# Shaping a minibinder against an anti-sigma factor antagonist

A methionine on a surface helix marks this site on an anti-sigma factor antagonist from Actinomycetes. Its flexible, nonpolar side chain was surrounded by two helices of an 84-residue minibinder. All structures and outcomes described here were computed, and none was measured.

Target sequence: MISMLDPRHVGPHTVVEVAGEIDVTSAPALRDALLGLLNRGAESLVVDLRAVTVIDSTGAGSLLRVFHRQSLLGGAVHFVADQPAVLNVFHVMQLTGRLHVTPSVSAVEACCPTLSTSMNLGQRRLATS

Starting binder sequence: SNNMSLKQQIGLGELAEEVLLFVLREGGDDAEELAEKIYENFKKMDKKVALITFQRMYERYKDSDDEKARKLAKILKKIVDENA

The predicted pose of the binder on its target:
């Protein structure tokens, strides 16, 4: 079972929080939802996987396809993950660097100074991270 | 020490195939190094399955009409031969 929170808009970023398990049964719906966001013009997509407990090869492949589509569109995708099971799949496949997998949303902010300023204006309420 | 199921290892093999083709089609110069690193990770999980998985990928692409797939097959062949 998988859930996806409504997208949040923080400056130029569209942030999507995903929870549950990404596998053969859930990955197609997740992929289609993310591709829809790209098609609506999300130039910078942040996929927050920190509440994802399981990802298999089908799930990881679906995320790779989202990344590839955004590369063709000239946009950016960042994946946020910190759970060992999720990180291991990216590590085994040598995707951590290629997919810009980082442990927190603030790490995304650090690589985009204009974004960091915009996120502070849009997310200043928490600075939570 | 880490004992993934055979089904999981086969699925990771299919994902590795997709990753390597993606890098080759994007014009990446590091596909051989990438394949070697992925193979080493598979070997840590199960050496026999790693070899079989890469051998099957080689067989799938060695006669492909797609030039990038044939390039992948050459890389896979080198890795398999070095580890047979």
């Amino acid at each position: 079972m998988i859930s996806m929170l409504d997208p949040r808009h923080v400056g130029p970023h569209t942030v999507v929080e995903v929870a549950g398990e990404i596998d053969v049964t859930s990955a197609p719906a997740l992929r289609d939802a993310l591709l829809g966001l790209l098609n609506r013009g999300a130039e910078s997509l942040v996929v927050d996987l920190r509440a994802v407990t399981v990802i298999d090869s089908t799930g990881a492949g679906s995320l790779l396809r989202v990344f590839h589509r955004q590369s063709l569109l000239g946009g950016a995708v960042h994946f946020v993950a910190d759970q060992p099971a999720v990180l291991n799949v990216f590590h085994v496949m040598q995707l951590t660097g290629r997919l810009h997998v980082t442990p927190s949303v603030s790490a995304v902010e650090a690589c985009c100074p204009t974004l960091s300023t915009s996120m502070n204006l849009g997310q200043r309420r928490l600075a939570t991270s | 020490s880490n004992n993934m199921s055979l089904k999981q290892q086969i699925g990771l093999g299919e994902l590795a195939e997709e990753v390597l083709l993606f890098v080759l089609r994007e014009g990446g110069d590091d596909a051989e190094e990438l394949a070697e690193k992925i193979y080493e990770n598979f070997k840590k999980m199960d050496k026999k399955v790693a070899l079989i998985t890469f051998q099957r990928m080689y067989e799938r692409y060695k006669d492909s009409d797609d030039e990038k797939a044939r390039k992948l097959a050459k890389i896979l062949k080198k890795i398999v031969d070095e580890n047979a």

The methionine was the target's Met93, contacted by Leu12, Leu15 and Ala16 of binder helix 1 and by Ile38 and Phe42 of helix 2. Helix 1 also ran past the target's Ser57, Leu64 and His68, while the binder loop following it met the target's Arg98. Below, residues numbered up to 50 belong to the binder, and higher numbers to the target.

A script chose the mutations. Each variant was made from, and compared with, the best design so far, called the reference.

## Where the two binder helices meet the target

The first variant was L15R/E18A. Binder Leu15 had rested against the target's Ser57, Ala60 and Met93, while Glu18 had touched Leu64 and formed a salt bridge with Arg65. The variant ranked far lower, and its position on the target could not be predicted reliably. Putting a charge into a largely nonpolar patch was a plausible cause, although the salt bridge was removed at the same time.

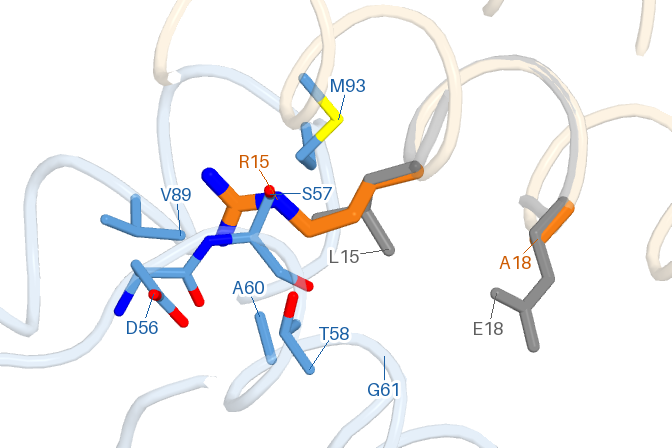
L15R/E18A laid onto the earlier pose near target Ser57, Ala60 and Met93, with old side chains gray, new ones orange and target residues blue. The close-ups each come from a single predicted structure, whose polar contacts are dashed; only those that persist from model to model count as bonds in the text.

In E18P/V23M/L34I/F42Y, Glu18 was replaced along with Val23, which had contacted the target's Arg98, Leu34, which had contacted Gln94, and Phe42, which had covered Val92 and Met93. A large predicted loss followed, again without a dependable pose. Proline lacks the backbone NH needed for helical hydrogen bonding and may have distorted helix 1, but any of the mutations could have contributed.

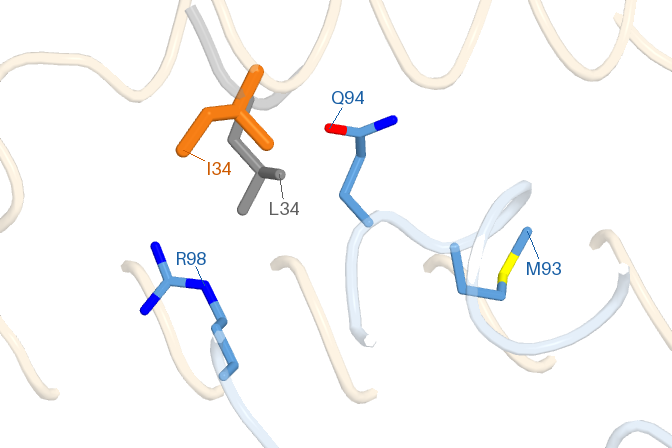
L34I beside target Met93, Gln94 and Arg98.

A16N/F22I/I38V/F42M changed Ala16, Ile38 and Phe42, all neighbors of the target's Met93, together with Phe22, which had lain against Leu64, Phe67 and His68. This variant also ranked far lower, and its placement was uncertain. Shrinking several nonpolar side chains while adding a polar one probably spoiled the fit.

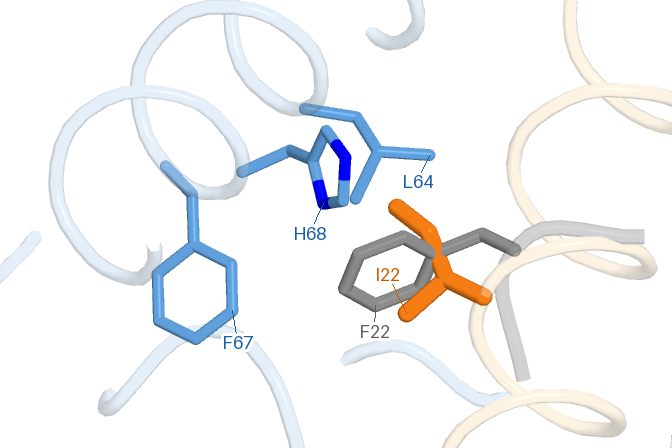
F22I beside target Leu64, Phe67 and His68.

E18Q alone removed the charge from the binder glutamate that had met Leu64 and Arg65. The ranking was essentially unchanged, and the starting design remained the reference. Gln18 made no salt bridge and only grazed Leu64, while binder Met45 settled against Val92. The ion pair therefore seemed dispensable, perhaps because water competed for it. By inference, the losses in the earlier Glu18 variants had other causes than the missing charge.

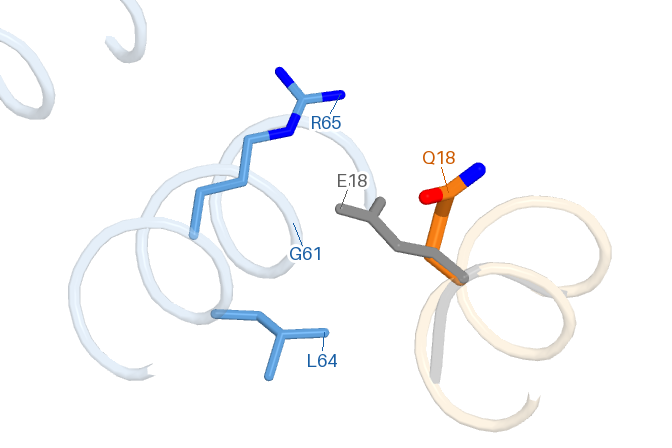
E18Q near target Gly61, Leu64 and Arg65.

K37Q/M45K altered helix 2, where Lys37 had leaned on the target's Gln94 and Met45 had brushed Val92. The modelled interface deteriorated. Gln37 kept the Gln94 contact, and Lys45 lay just within reach of Asn88 and Val92. Such small differences in contact did not explain the result.

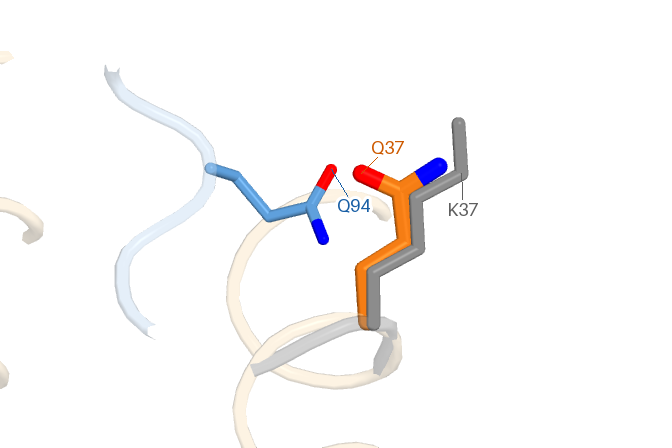
K37Q beside target Gln94.

A16L/L21E/E26Y/A50V replaced Ala16, next to the target's Met93, and Glu26, at the fringe of His68. Leu21 and Ala50 had made no lasting contact with the target. The mutations were expected to reduce affinity sharply. The binder shifted, bringing Tyr26 against Thr96 and Arg98. Leu12, Leu15 and the new Leu16 all lost hold of Met93, which met Val19 and Phe22 instead. Leucine may have been too large for the space that alanine had occupied, though it was not tested alone.

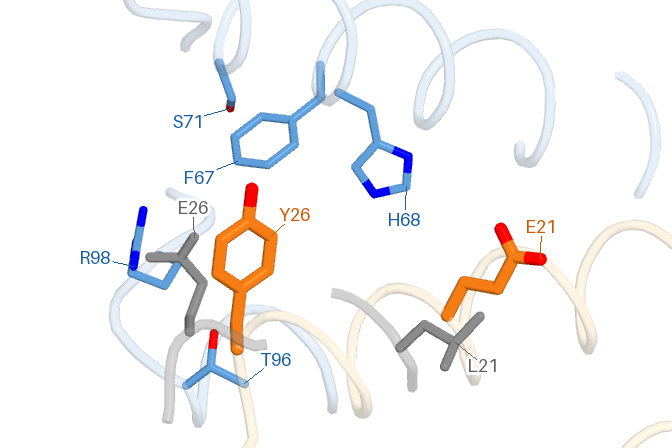
E26Y and L21E, with the old binder laid onto the new pose and target Phe67, His68, Ser71, Thr96 and Arg98 drawn.

L12Y/V23T/L34M/F42K exchanged Leu12 and Phe42, both on the target's Met93, as well as Val23 and Leu34, on Arg98 and Gln94 respectively. The variant ranked far below the reference. Tyr12 reached Ser57, Val89 and Met93, and Thr23 stayed on Arg98, but Met34 only skimmed the target and Lys42 disengaged. Losing the aromatic cover over Val92 and Met93 may have outweighed anything the tyrosine added.

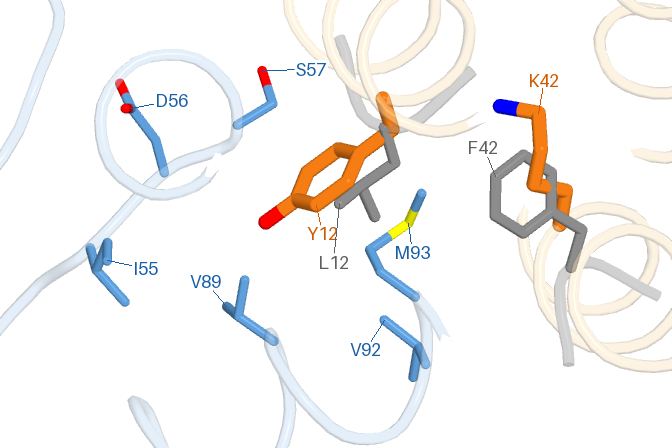
L12Y and F42K near target Ser57, Val89, Val92 and Met93.

## The surface around target His68

F22M/E26M replaced the phenylalanine that had contacted Leu64, Phe67 and His68, and the glutamate that had only grazed His68. The modelled interface improved, and this variant became the reference. Met22 retained the partners of the phenylalanine, while Met26 made fuller contact with His68. Flexible nonpolar chains probably conformed well to this surface, although the two contributions could not be separated.

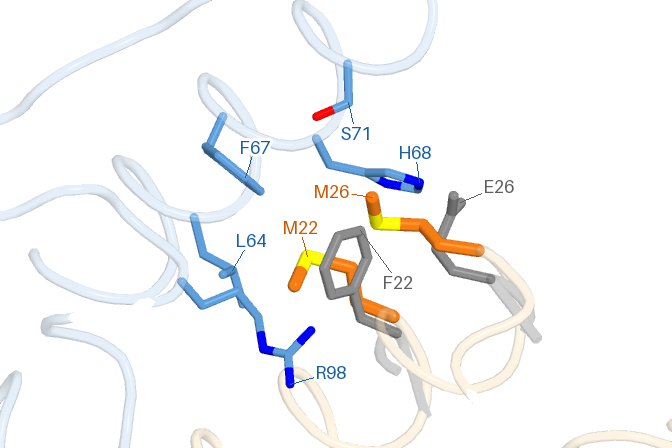
F22M and E26M near target Leu64, Phe67, His68 and Ser71.

M26L then exchanged the new methionine on His68 for leucine. The variant ranked about level with the reference and was not adopted. Leu26 touched Ser71 and Leu72 as well as His68, so wider contact did not by itself bring a predicted gain. Either nonpolar side chain appeared adequate here.

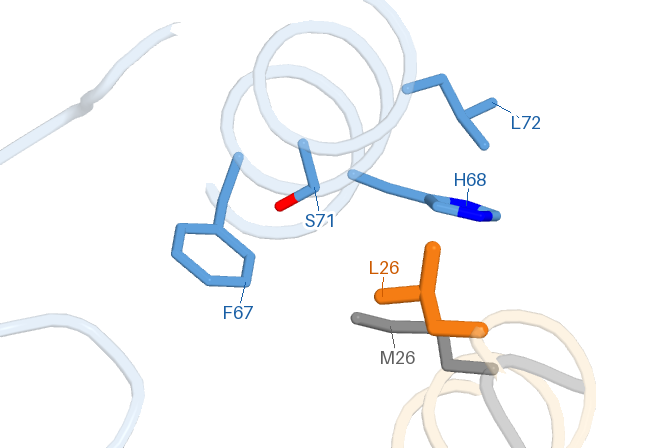
M26L beside target Phe67, His68, Ser71 and Leu72.

## The patch between target Ser57 and Met93

L15F/I38Q changed binder Leu15, seated against Ser57, Ala60 and Met93, and Ile38, which had touched Met93 and Gln94. The result was a large predicted loss. Phe15 spread onto Gly61, Leu64, Val89 and Leu95, and Gln38 hydrogen-bonded to the Met93 backbone, but Met22 lost Phe67. The ring may have wedged the surfaces apart, or the polar glutamine may have been a poor neighbor for the methionine.

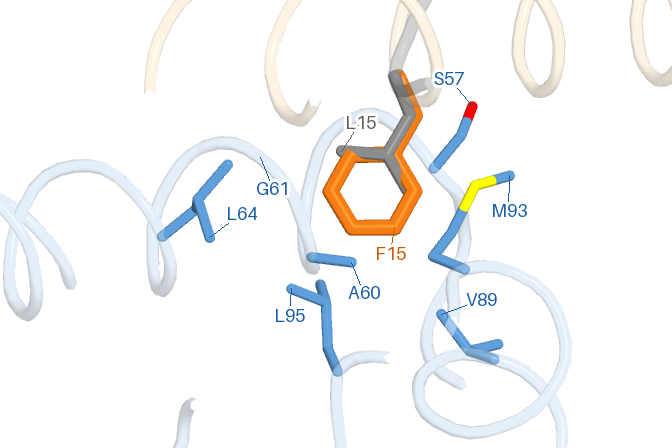
L15F among target Ser57, Ala60, Gly61, Leu64, Val89, Met93 and Leu95.

L15V/K37Q shortened the same leucine and again replaced the lysine on Gln94. It ranked lower. Gln37 kept its partner, but Val15 no longer reached Ala60. Although Leu12 and Leu34 picked up contacts, the backbone hydrogen bond from binder Gly11 to Ser57 disappeared, as did the contacts of Ala16 with Met93 and Met26 with His68. Valine probably underfilled the patch, though K37Q could have shared responsibility.

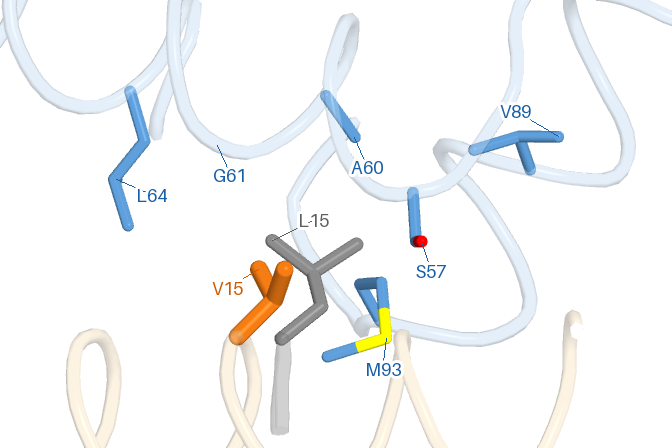
L15V near target Ser57, Ala60 and Met93.

L15K changed only the leucine spanning Ser57, Ala60 and Met93. It was expected to reduce affinity greatly. Lys15 retained just Ser57, and both Ala16 and Phe42 came away from Met93, despite new contacts made by Leu12 and Met45. This mutation isolated the importance of position 15. Together with the arginine, phenylalanine and valine variants, it suggested a need for a nonpolar side chain of about leucine's size and shape.

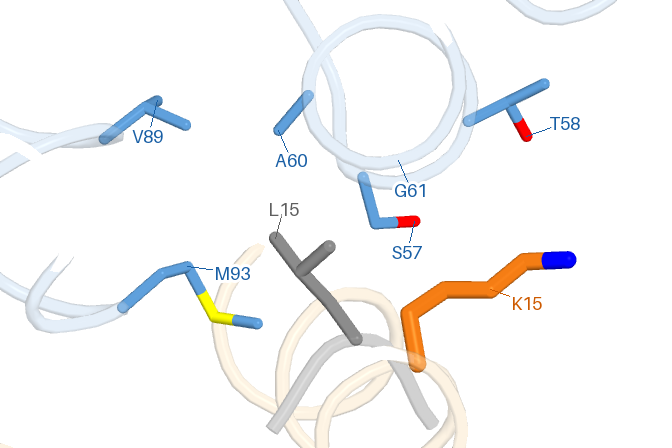
L15K near target Ser57, Ala60, Val89 and Met93.

## The rim from target Asn88 to Arg98

M4F lay in the binder's N-terminal loop, where Met4 had formed no persistent contact with the target. The variant ranked higher and became the reference. Phe4 lay against Asn88 and Val89, although Phe42 gave up its contact with Val92. The rigid ring probably extended the interface by covering surface that the methionine had left exposed.

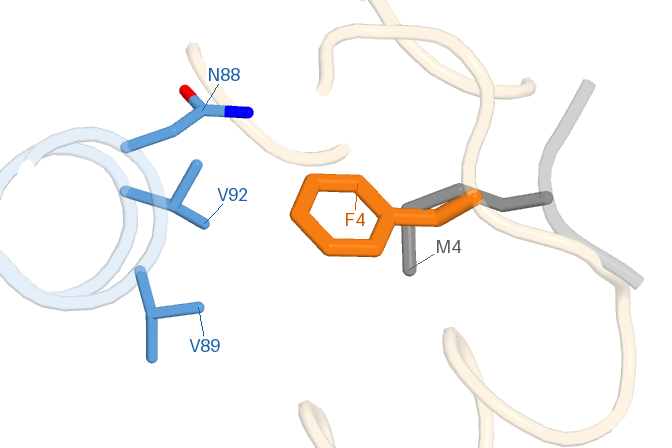
M4F beside target Asn88, Val89 and Val92.

F4S/L12I replaced that ring on Asn88 and Val89, along with the leucine touching Met93. The modelled interface deteriorated markedly. Ser4 did not engage the target, Ile12 still met Met93, and Ile38 lost Gln94. The drop was consistent with the value of Phe4, but isoleucine, which suits helices less well than leucine, may have added to it.

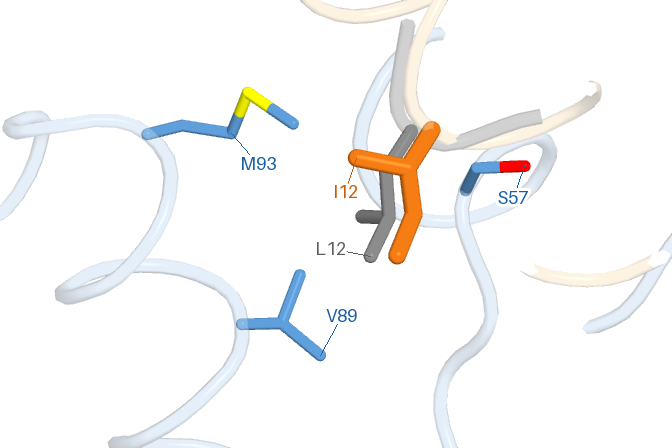
L12I near target Ser57, Val89 and Met93.

D30E/L34F/K37H/I38L changed Asp30, the salt-bridge partner of the target's Arg98, and the helix 2 residues that had lined Gln94. A predicted loss resulted. Glu30 preserved the salt bridge, and Phe34 and His37 stayed on Gln94. Leu38, however, touched only Met93, and Ala16 lost that residue, while Phe4 and Met45 gained Val92. The fit around Met93 may have loosened, but no single mutation could be blamed.

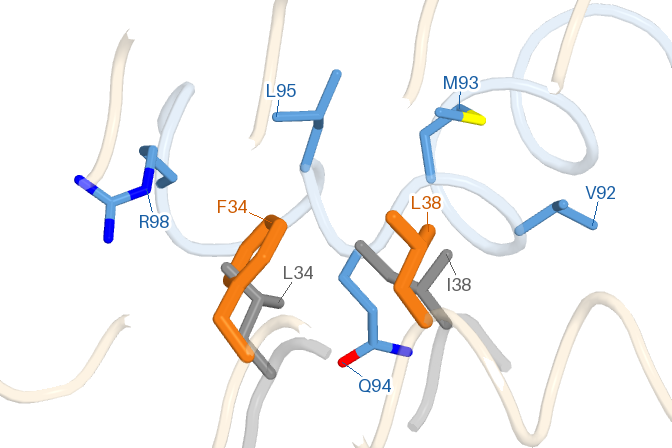
I38L and L34F near target Val92, Met93, Gln94 and Arg98.

## The end of binder helix 1 and the facing helix 2

In E17A/R25D/M26L/G28A, only Met26 had been in steady contact with the target, at His68. Glu17, Arg25 and Gly28 had not. The combination was expected to enhance affinity and became the reference. Asp25 lay against His68 and hydrogen-bonded to it, Leu26 reached His68, Ser71 and Leu72, and Ala28 brushed Arg98. Ala17 remained off the target, while Val19 gained Leu64 and Met93, and Phe4 gained Val92.

Because M26L alone had been neutral, the gain presumably required at least one of the other mutations. The new hydrogen bond was a plausible contributor, as was the preference of alanine for helices, but neither was isolated.

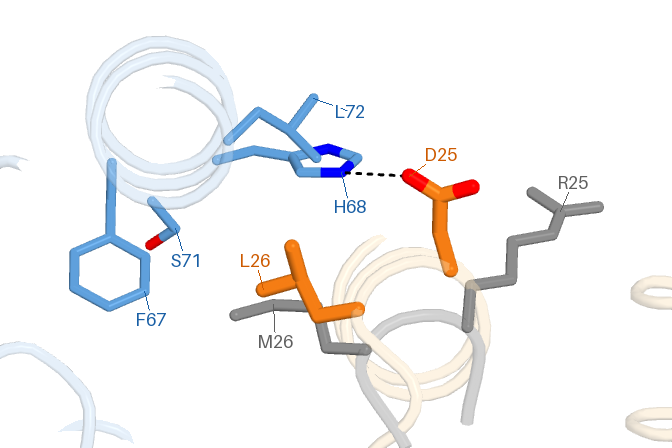
M26L and R25D beside target Phe67, His68, Ser71 and Leu72.

M22A/D30M removed the methionine on Leu64, Phe67 and His68 and the aspartate paired with Arg98. The variant ranked far lower. Ala22 scarcely reached Leu64 and His68, and Met30 left the target. Leu34 moved against Arg98, but Val23 lost it, and the hydrogen bonds from Gly11 to Ser57 and from Asp25 to His68 both vanished. A gap at position 22, the missing salt bridge, or both probably unsettled the whole helix.

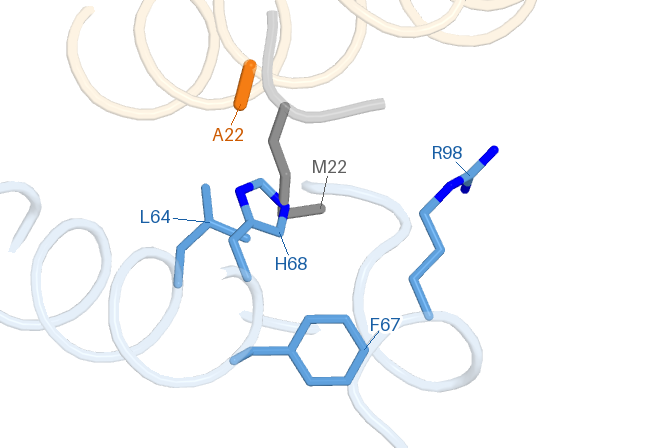
M22A near target Leu64, Phe67, His68 and Arg98.

K37D reversed the charge of the binder residue leaning on Gln94. There was no appreciable predicted change, and the reference was retained. Asp37 kept the contact, apparently because the neutral glutamine accepted either charge. This tolerance suggested, without proving it, that the earlier losses involving K37Q owed more to M45K and L15V.

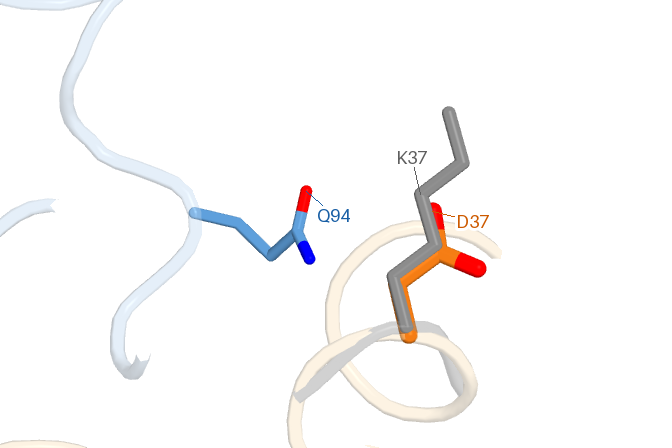
K37D beside target Gln94.

## The complete interface

The best design was the reference established by E17A/R25D/M26L/G28A. Relative to the starting binder it carried M4F/E17A/F22M/R25D/E26L/G28A. It ranked far higher than the start, and its interface was predicted with confidence.

Final binder sequence: SNNFSLKQQIGLGELAAEVLLMVLDLGADDAEELAEKIYENFKKMDKKVALITFQRMYERYKDSDDEKARKLAKILKKIVDENA

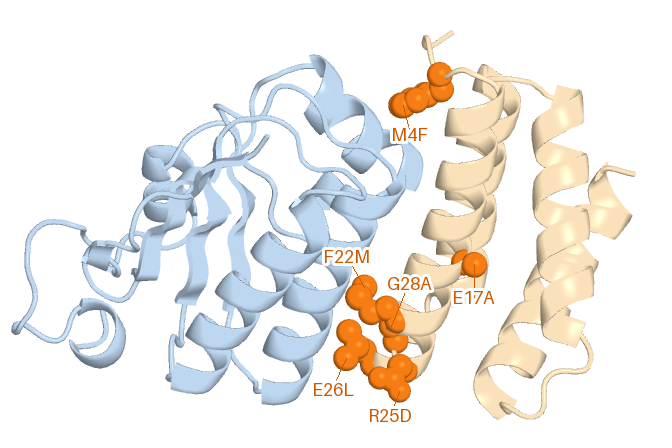
The whole final complex, with the target pale blue, the binder pale orange and side chains that differ from the start as orange spheres.

The predictions favored a close nonpolar enclosure of the target's Met93, formed by binder Leu12, Leu15, Ala16, Val19, Ile38 and Phe42. The evidence was clearest for leucine at position 15. Around this core, they favored an aromatic ring at position 4 against Asn88, Val89 and Val92, methionine at 22 against Leu64, Phe67 and His68, and leucine or methionine at 26 on His68.

Polar contacts bordered the core in the best model. The Gly11 backbone bonded to Ser57, Asp25 to His68, and Asn41 to the backbone of His91 and Val92, while Asp30 paired with Arg98, although none of these was tested alone. The charges at positions 18 and 37 appeared to matter little.

The predictions argued most directly against a positive charge at position 15. With less certainty, since the mutations came in groups, they disfavored resizing that leucine, enlarging Ala16, putting proline in helix 1, shrinking residue 4 or 22 to a very small side chain, and placing polar residues at 38 or 42. Added contacts at the rim were favored when the nonpolar enclosure of Met93 stayed intact.